A minibinder against a Chromobacterium DUF6911 family protein

The starting design was a 77-residue minibinder that laid its strands against those of its target, a DUF6911 family protein from Chromobacterium. All structures and effects on binding were computed, not measured.

Target sequence: MALSFDEAGLKMRSLDKSMSPPANHVVNPNWSVVEEVIKKAYDFDGFVEIEVEPPTVLFVSSINLKAIGGKFGIVLLTNSEDPKSELLEWWGSEDAPFNGKELFAEHEWDARTVCSDILVALQLFHEFVLTQMLSDQSLASFRSPWNPLPC

Starting design: MMIMLAIEGVDTLDELLDTLSDILYDEYDIDIEDIDYTEDDDGNVIADLKATDGSRFKAYLNKEGNPYKAQIIELSR

Folding the sequences together gives this model.
């Protein structure tokens, strides 16, 4: 039960190939736990998801990572009133030109949405765990997949 | 759980959603019992999925020619 806004919580779920189902569940994880879980997903292939629970009015409702083969994608779910902004995907440099598609999760995705630098993931998850928000600078790295992509 | 898929060879929205359900059952052991969705003018779909075990998911299916790209996010329980 949430007592107040300042006491609203986070629920983390994770699974990677070094463990067996069901997914690990942690309520209000501290950063050292989150950092370890992200590194395991990166090293062993898996996912890490952190959701604000109970729901709040904050813009980001969850941050989600899927990692395979030393690469990963990050997706936000948001409380946006615009359906086109409900899901946002990490998109490296705002100005990056189209660089083809990359095989990830057995399908081809825009290469700009696939990252290999674990420090990017750690920074974003660190912001979210500590503040339940992402900075404007971090949010600028996310785009709706329903908006036209620069060519 | 975060699931990323490409769905090929579908001609209608009903086929798209049926194929999505089949993939979730066959590959992820997720048995979807209820789908509530909206489609925009560009053919993009947001679907609320409820599984028989009470799990819930949001699916975001966007048309990039053929196939559809789908991102499916499990909601907290």
């Amino acid at each position: 039960m949430a007592l107040s806004f300042d006491e609203a919580g986070l629920k983390m779920r994770s699974l990677d190939k070094s463990m067996s189902p069901p997914a690990n569940h942690v309520v209000n994880p501290n950063w050292s736990v989150v950092e370890e879980v992200i590194k395991k997903a990166y090293d062993f292939d898996g996912f890490v998801e952190i959701e604000v629970e109970p729901p709040t009015v904050l813009f980001v409702s969850s941050i989600n990572l899927k990692a395979i083969g030393g690469k990963f994608g990050i997706v936000l779910l948001t409380n946006s009133e615009d359906p086109k902004s409900e899901l946002l995907e990490w998109w490296g440099s705002e100005d990056a030109p189209f660089n083809g598609k990359e095989l990830f999760a057995e399908h081809e995705w825009d290469a700009r949405t696939v990252c290999s630098d674990i420090l990017v993931a750690l920074q974003l998850f660190h912001e979210f765990v500590l503040t339940q928000m992402l900075s404007d600078q971090s949010l600028a790295s996310f785009r709706s997949p329903w908006n036209p992509l620069p060519c | 759980m975060m699931i990323m898929l490409a769905i090929e060879g579908v001609d209608t929205l009903d086929e798209l959603l049926d194929t999505l359900s089949d993939i979730l059952y066959d590959e992820y052991d997720i048995d979807i019992e209820d789908i509530d969705y909206t489609e925009d003018d560009d053919g993009n779909v947001i679907a609320d999925l409820k599984a028989t075990d009470g799990s819930r998911f949001k699916a975001y299916l966007n048309k990039e020619g053929n196939p559809y790209k789908a991102q499916i996010i499990e909601l907290s329980r």

Along the binder's first strand, M2 lay against target N64, L65, K66 and V75, while M4 and A6 met the target's rings at F104, H107 and W109. Binder Y60, Q71 and I73 covered target L77 and L87, and binder N44, I46 and N62 gathered around target W146. Each step altered the best design so far, called the parent sequence, and only improvements were carried forward.

The first step changed M to Y at position 2, A to T at position 6 and I to Y at position 46. With these in place, the target was predicted to be engaged worse than by the parent sequence. Both tyrosines kept their predecessors' packing partners, and binder T6 added a hydrogen bond to target H107. Position 2, however, lost its backbone hydrogen bonds to target E49 and K66, which may have outweighed that gain.

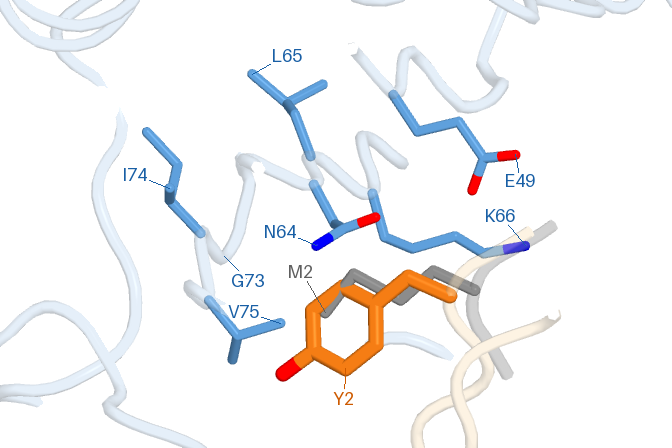
M to Y at position 2 near target E49, K66 and V75, with the old side chain gray, the new one orange and target residues blue. Here and below, any dashes link polar atoms that lie close in one sampled model; the text counts only contacts that most of the models share.

The variant with L to M at position 5, V to I at position 45 and K to N at position 69 was modelled as a far weaker binder. The shorter residue 69 stayed against target W109 but no longer bonded to the backbone of target E108. Backbone bonds to target K66 and R13 also disappeared, and no single change could be blamed.

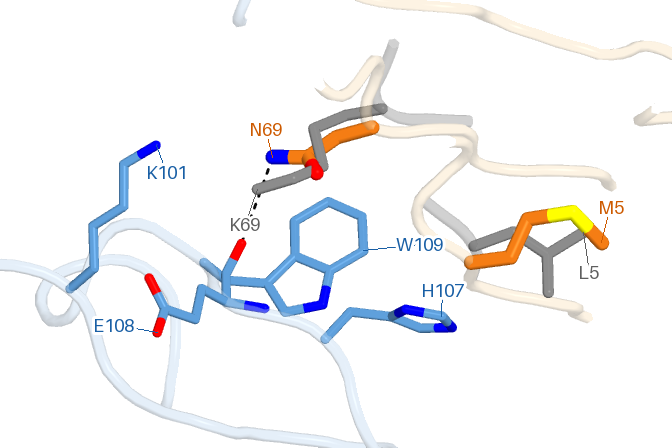
K to N at position 69 and L to M at position 5, near target H107, E108 and W109.

The predicted affinity conferred by M to Y at position 4, I to V at position 46 and E to R at position 74 trailed far behind the parent's. Position 4 lost touch with target K66, and position 46 with target P83. The arginine brought a positive charge beside target R13, and the backbone bond there was lost, so repulsion plausibly contributed.

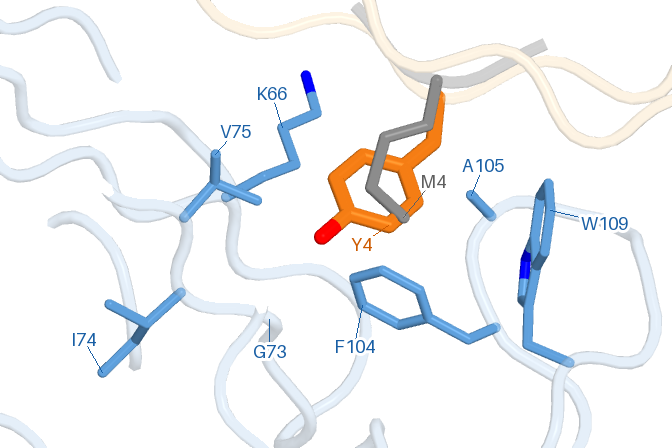
M to Y at position 4, near target K66, F104 and W109.

Computation for M to Y at position 4 alone suggested essentially unchanged binding. The ring kept target K66 and F104 while giving up W109, which binder A6 now touched. This implicated the other two changes, or the combination, in the preceding loss.

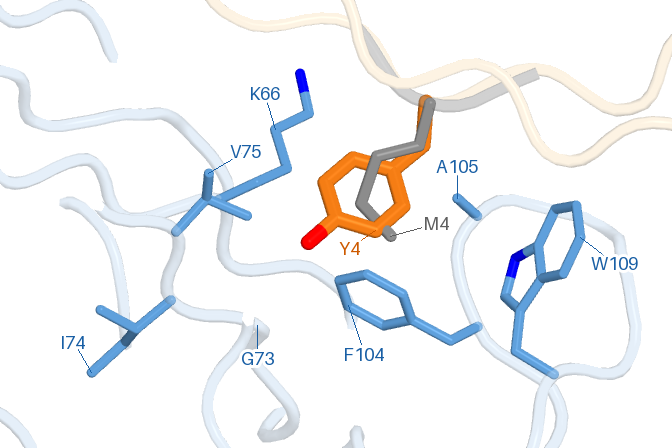
M to Y at position 4, among target K66, V75, F104 and W109.

With D to E at position 40, D to I at position 42 and Q to E at position 71 in place, predicted engagement was worse. Binder E40 reached target P83 and W146, but I42 found no steady partner. Binder E71 left target W109 and sat near the like charge of target E89, a possible cost that was not isolated.

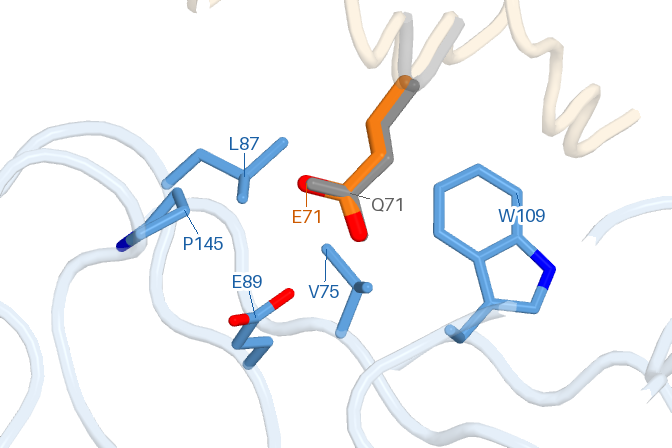
Q to E at position 71, near target L87, E89 and W109.

The variant with V to M at position 45, modelled with the target, was seemingly a much weaker binder. Either side chain only grazed target W146, so direct contacts did not explain it. Contacts with target L65 and E51 vanished elsewhere, hinting that the longer residue disturbed how the binder sat.

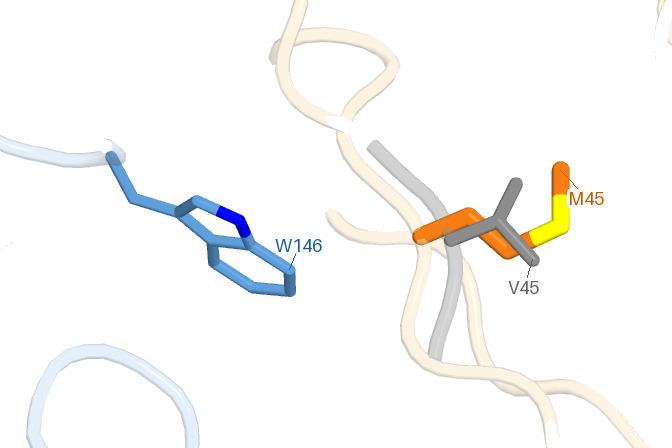
V to M at position 45, beside target W146.

The affinity computed for M to Y at position 4, A to I at position 70 and S to R at position 76 fell far below the parent's. Position 70 remained marginal to the interface, position 76 lost its backbone bond to target E51, and binder Y60 lost both its contact with target L77 and its bond to target E86. Since the change at position 4 had been tolerated alone, suspicion fell on its bulky companions.

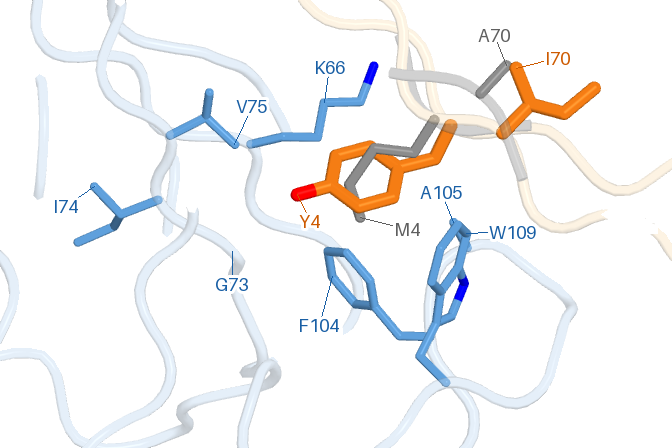
M to Y at position 4 and A to I at position 70, near target F104 and W109.

Modelling M to I at position 4, N to L at position 44 and K to H at position 69 suggested much poorer binding. Position 4 exchanged target K66 for A105, and the histidine lacked the lysine's bond to target E108. The leucine spread onto target P83 and K84 while binder I46 lost target W146, perhaps through crowding.

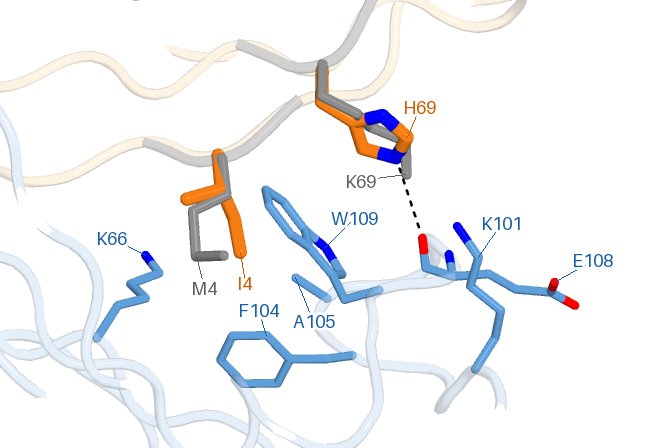
M to I at position 4 and K to H at position 69, near target F104, E108 and W109.

With I to K at position 46 in place, the target was predicted to be engaged better. The isoleucine had rested on target P83 and W146, whereas the lysine formed a salt bridge with target E86, taking over from binder K58. Binder D40 also paired with target K84. A long, positive side chain apparently suited this partly charged surface, and the variant became the parent sequence.

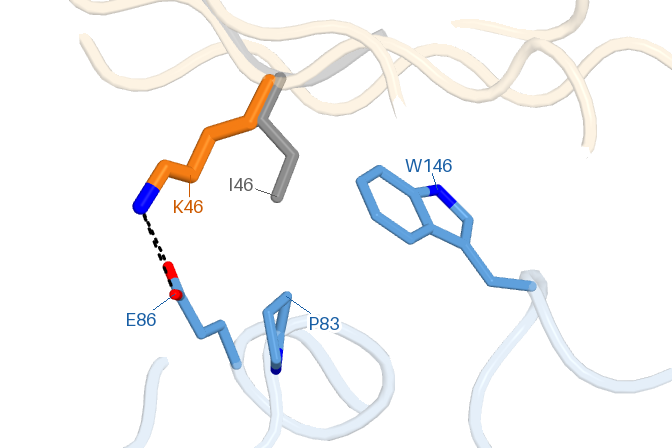
I to K at position 46, near target P83, E86 and W146.

The variant with D to N at position 42 was, as modelled, about as good a binder as its parent. Removing the charge cost the salt bridges from binder positions 40 and 42 to target K84, which therefore seemed to contribute little.

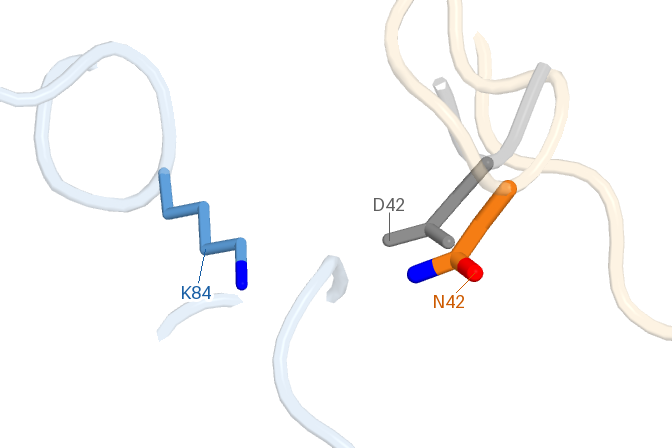
D to N at position 42, beside target K84.

The expected affinity with N to D at position 44 trailed the parent's by a wide margin. The aspartate stayed against target W146 and even gained a hydrogen bond to it, while binder K69 switched from target E108 to E89. These contacts offered no clear explanation, although partly burying a charge beside an aromatic ring can be costly.

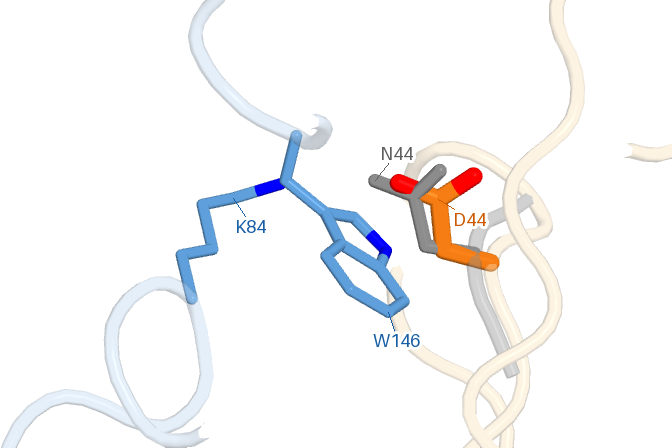
N to D at position 44, near target K84 and W146.

Computation for A to I at position 6, N to A at position 62 and E to Q at position 64 suggested better binding. Binder I6 touched target W109 as well as H107, position 62 moved from target W146 to P145, and the previously unengaged position 64 met target L149. Smaller or uncharged residues may have suited that nonpolar target loop. All three changes entered the parent sequence.

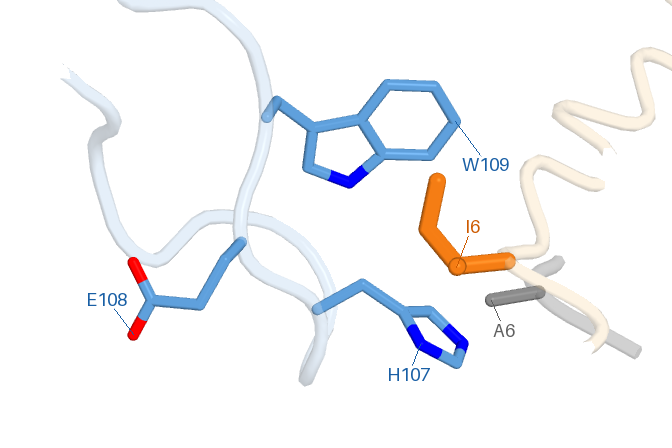
A to I at position 6, near target H107, E108 and W109.

With I to A at position 6, a reversal, predicted engagement was about as good as the parent's. Alanine still touched target H107 and W109, so the preceding gain probably came from position 62, position 64 or both. The parent retained its isoleucine.

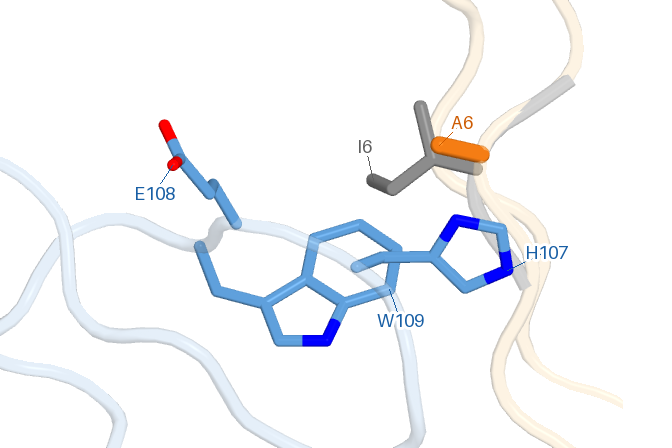
I to A at position 6, near target H107, E108 and W109.

The variant with K to S at position 69 seemed, in the model, little different as a binder. Serine kept the contact with target W109 but gave up a salt bridge to target E89, which appeared dispensable.

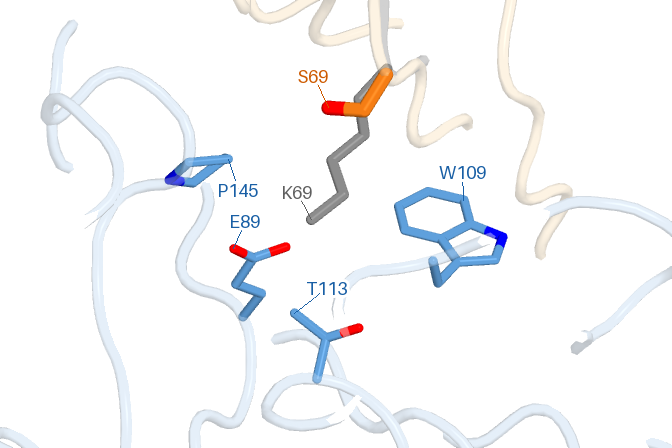
K to S at position 69, near target E89 and W109.

The predicted affinity conferred by M to V at position 2, K to R at position 46 and Q to E at position 71 roughly equalled the parent's. Arginine preserved the salt bridge to target E86. Valine lost target L65, V75 and the backbone bond to K66, and glutamate replaced a hydrogen bond to target E89 with an encounter of like charges. These apparent costs were either small or offset.

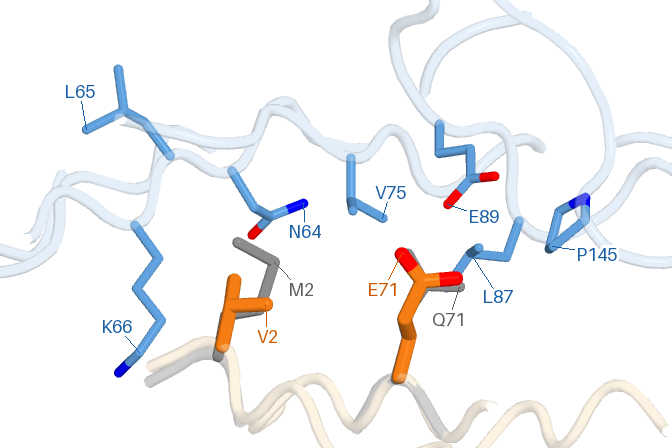
M to V at position 2 and Q to E at position 71, near target K66, V75, L87 and E89.

Modelling M to L at position 2, Y to W at position 60 and Q to T at position 71 suggested poorer binding. All three positions kept or extended their packing, but they lost hydrogen bonds to target K66, E86 and E89, respectively. Because the first and third losses had just been tolerated, position 60 was a plausible but unproven cause.

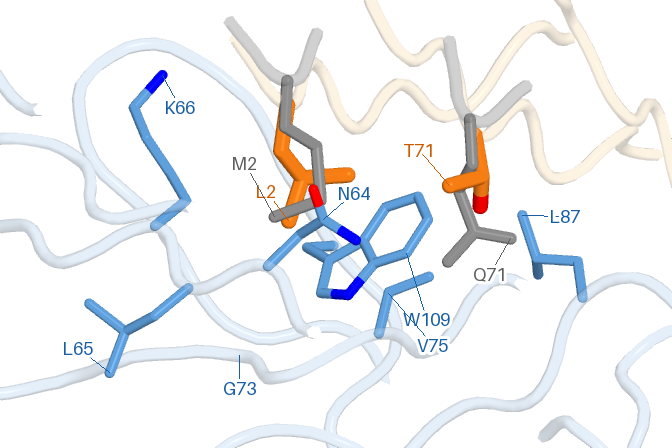
M to L at position 2 and Q to T at position 71, near target K66, V75 and L87.

The best design, predicted to bind far better than the start, carried A to I at position 6, I to K at position 46, N to A at position 62 and E to Q at position 64.

Final design: MMIMLIIEGVDTLDELLDTLSDILYDEYDIDIEDIDYTEDDDGNVKADLKATDGSRFKAYLAKQGNPYKAQIIELSR

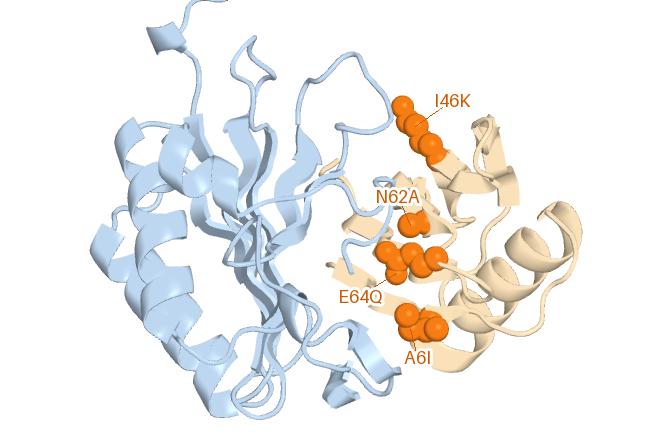
The final complex, with the target pale blue, the binder pale orange and the changed side chains as orange spheres.

Overall, the predictions favored a long, positive residue at binder position 46 facing target E86 and, taken together, a small residue at 62 and a neutral one at 64 against target P145 and L149. These built on nonpolar packing from binder positions 2, 4 and 73, a tyrosine at 60 bonded to target E86, and a glutamate at 74 paired with target R13. Binder positions 4, 6, 42 and 69 each tolerated a substitution. The predictions argued most directly against aspartate at binder position 44 and methionine at 45, and less certainly, from combined changes, against tyrosine at 2, tryptophan at 60, arginine at 74 and added bulk at 70 or 76.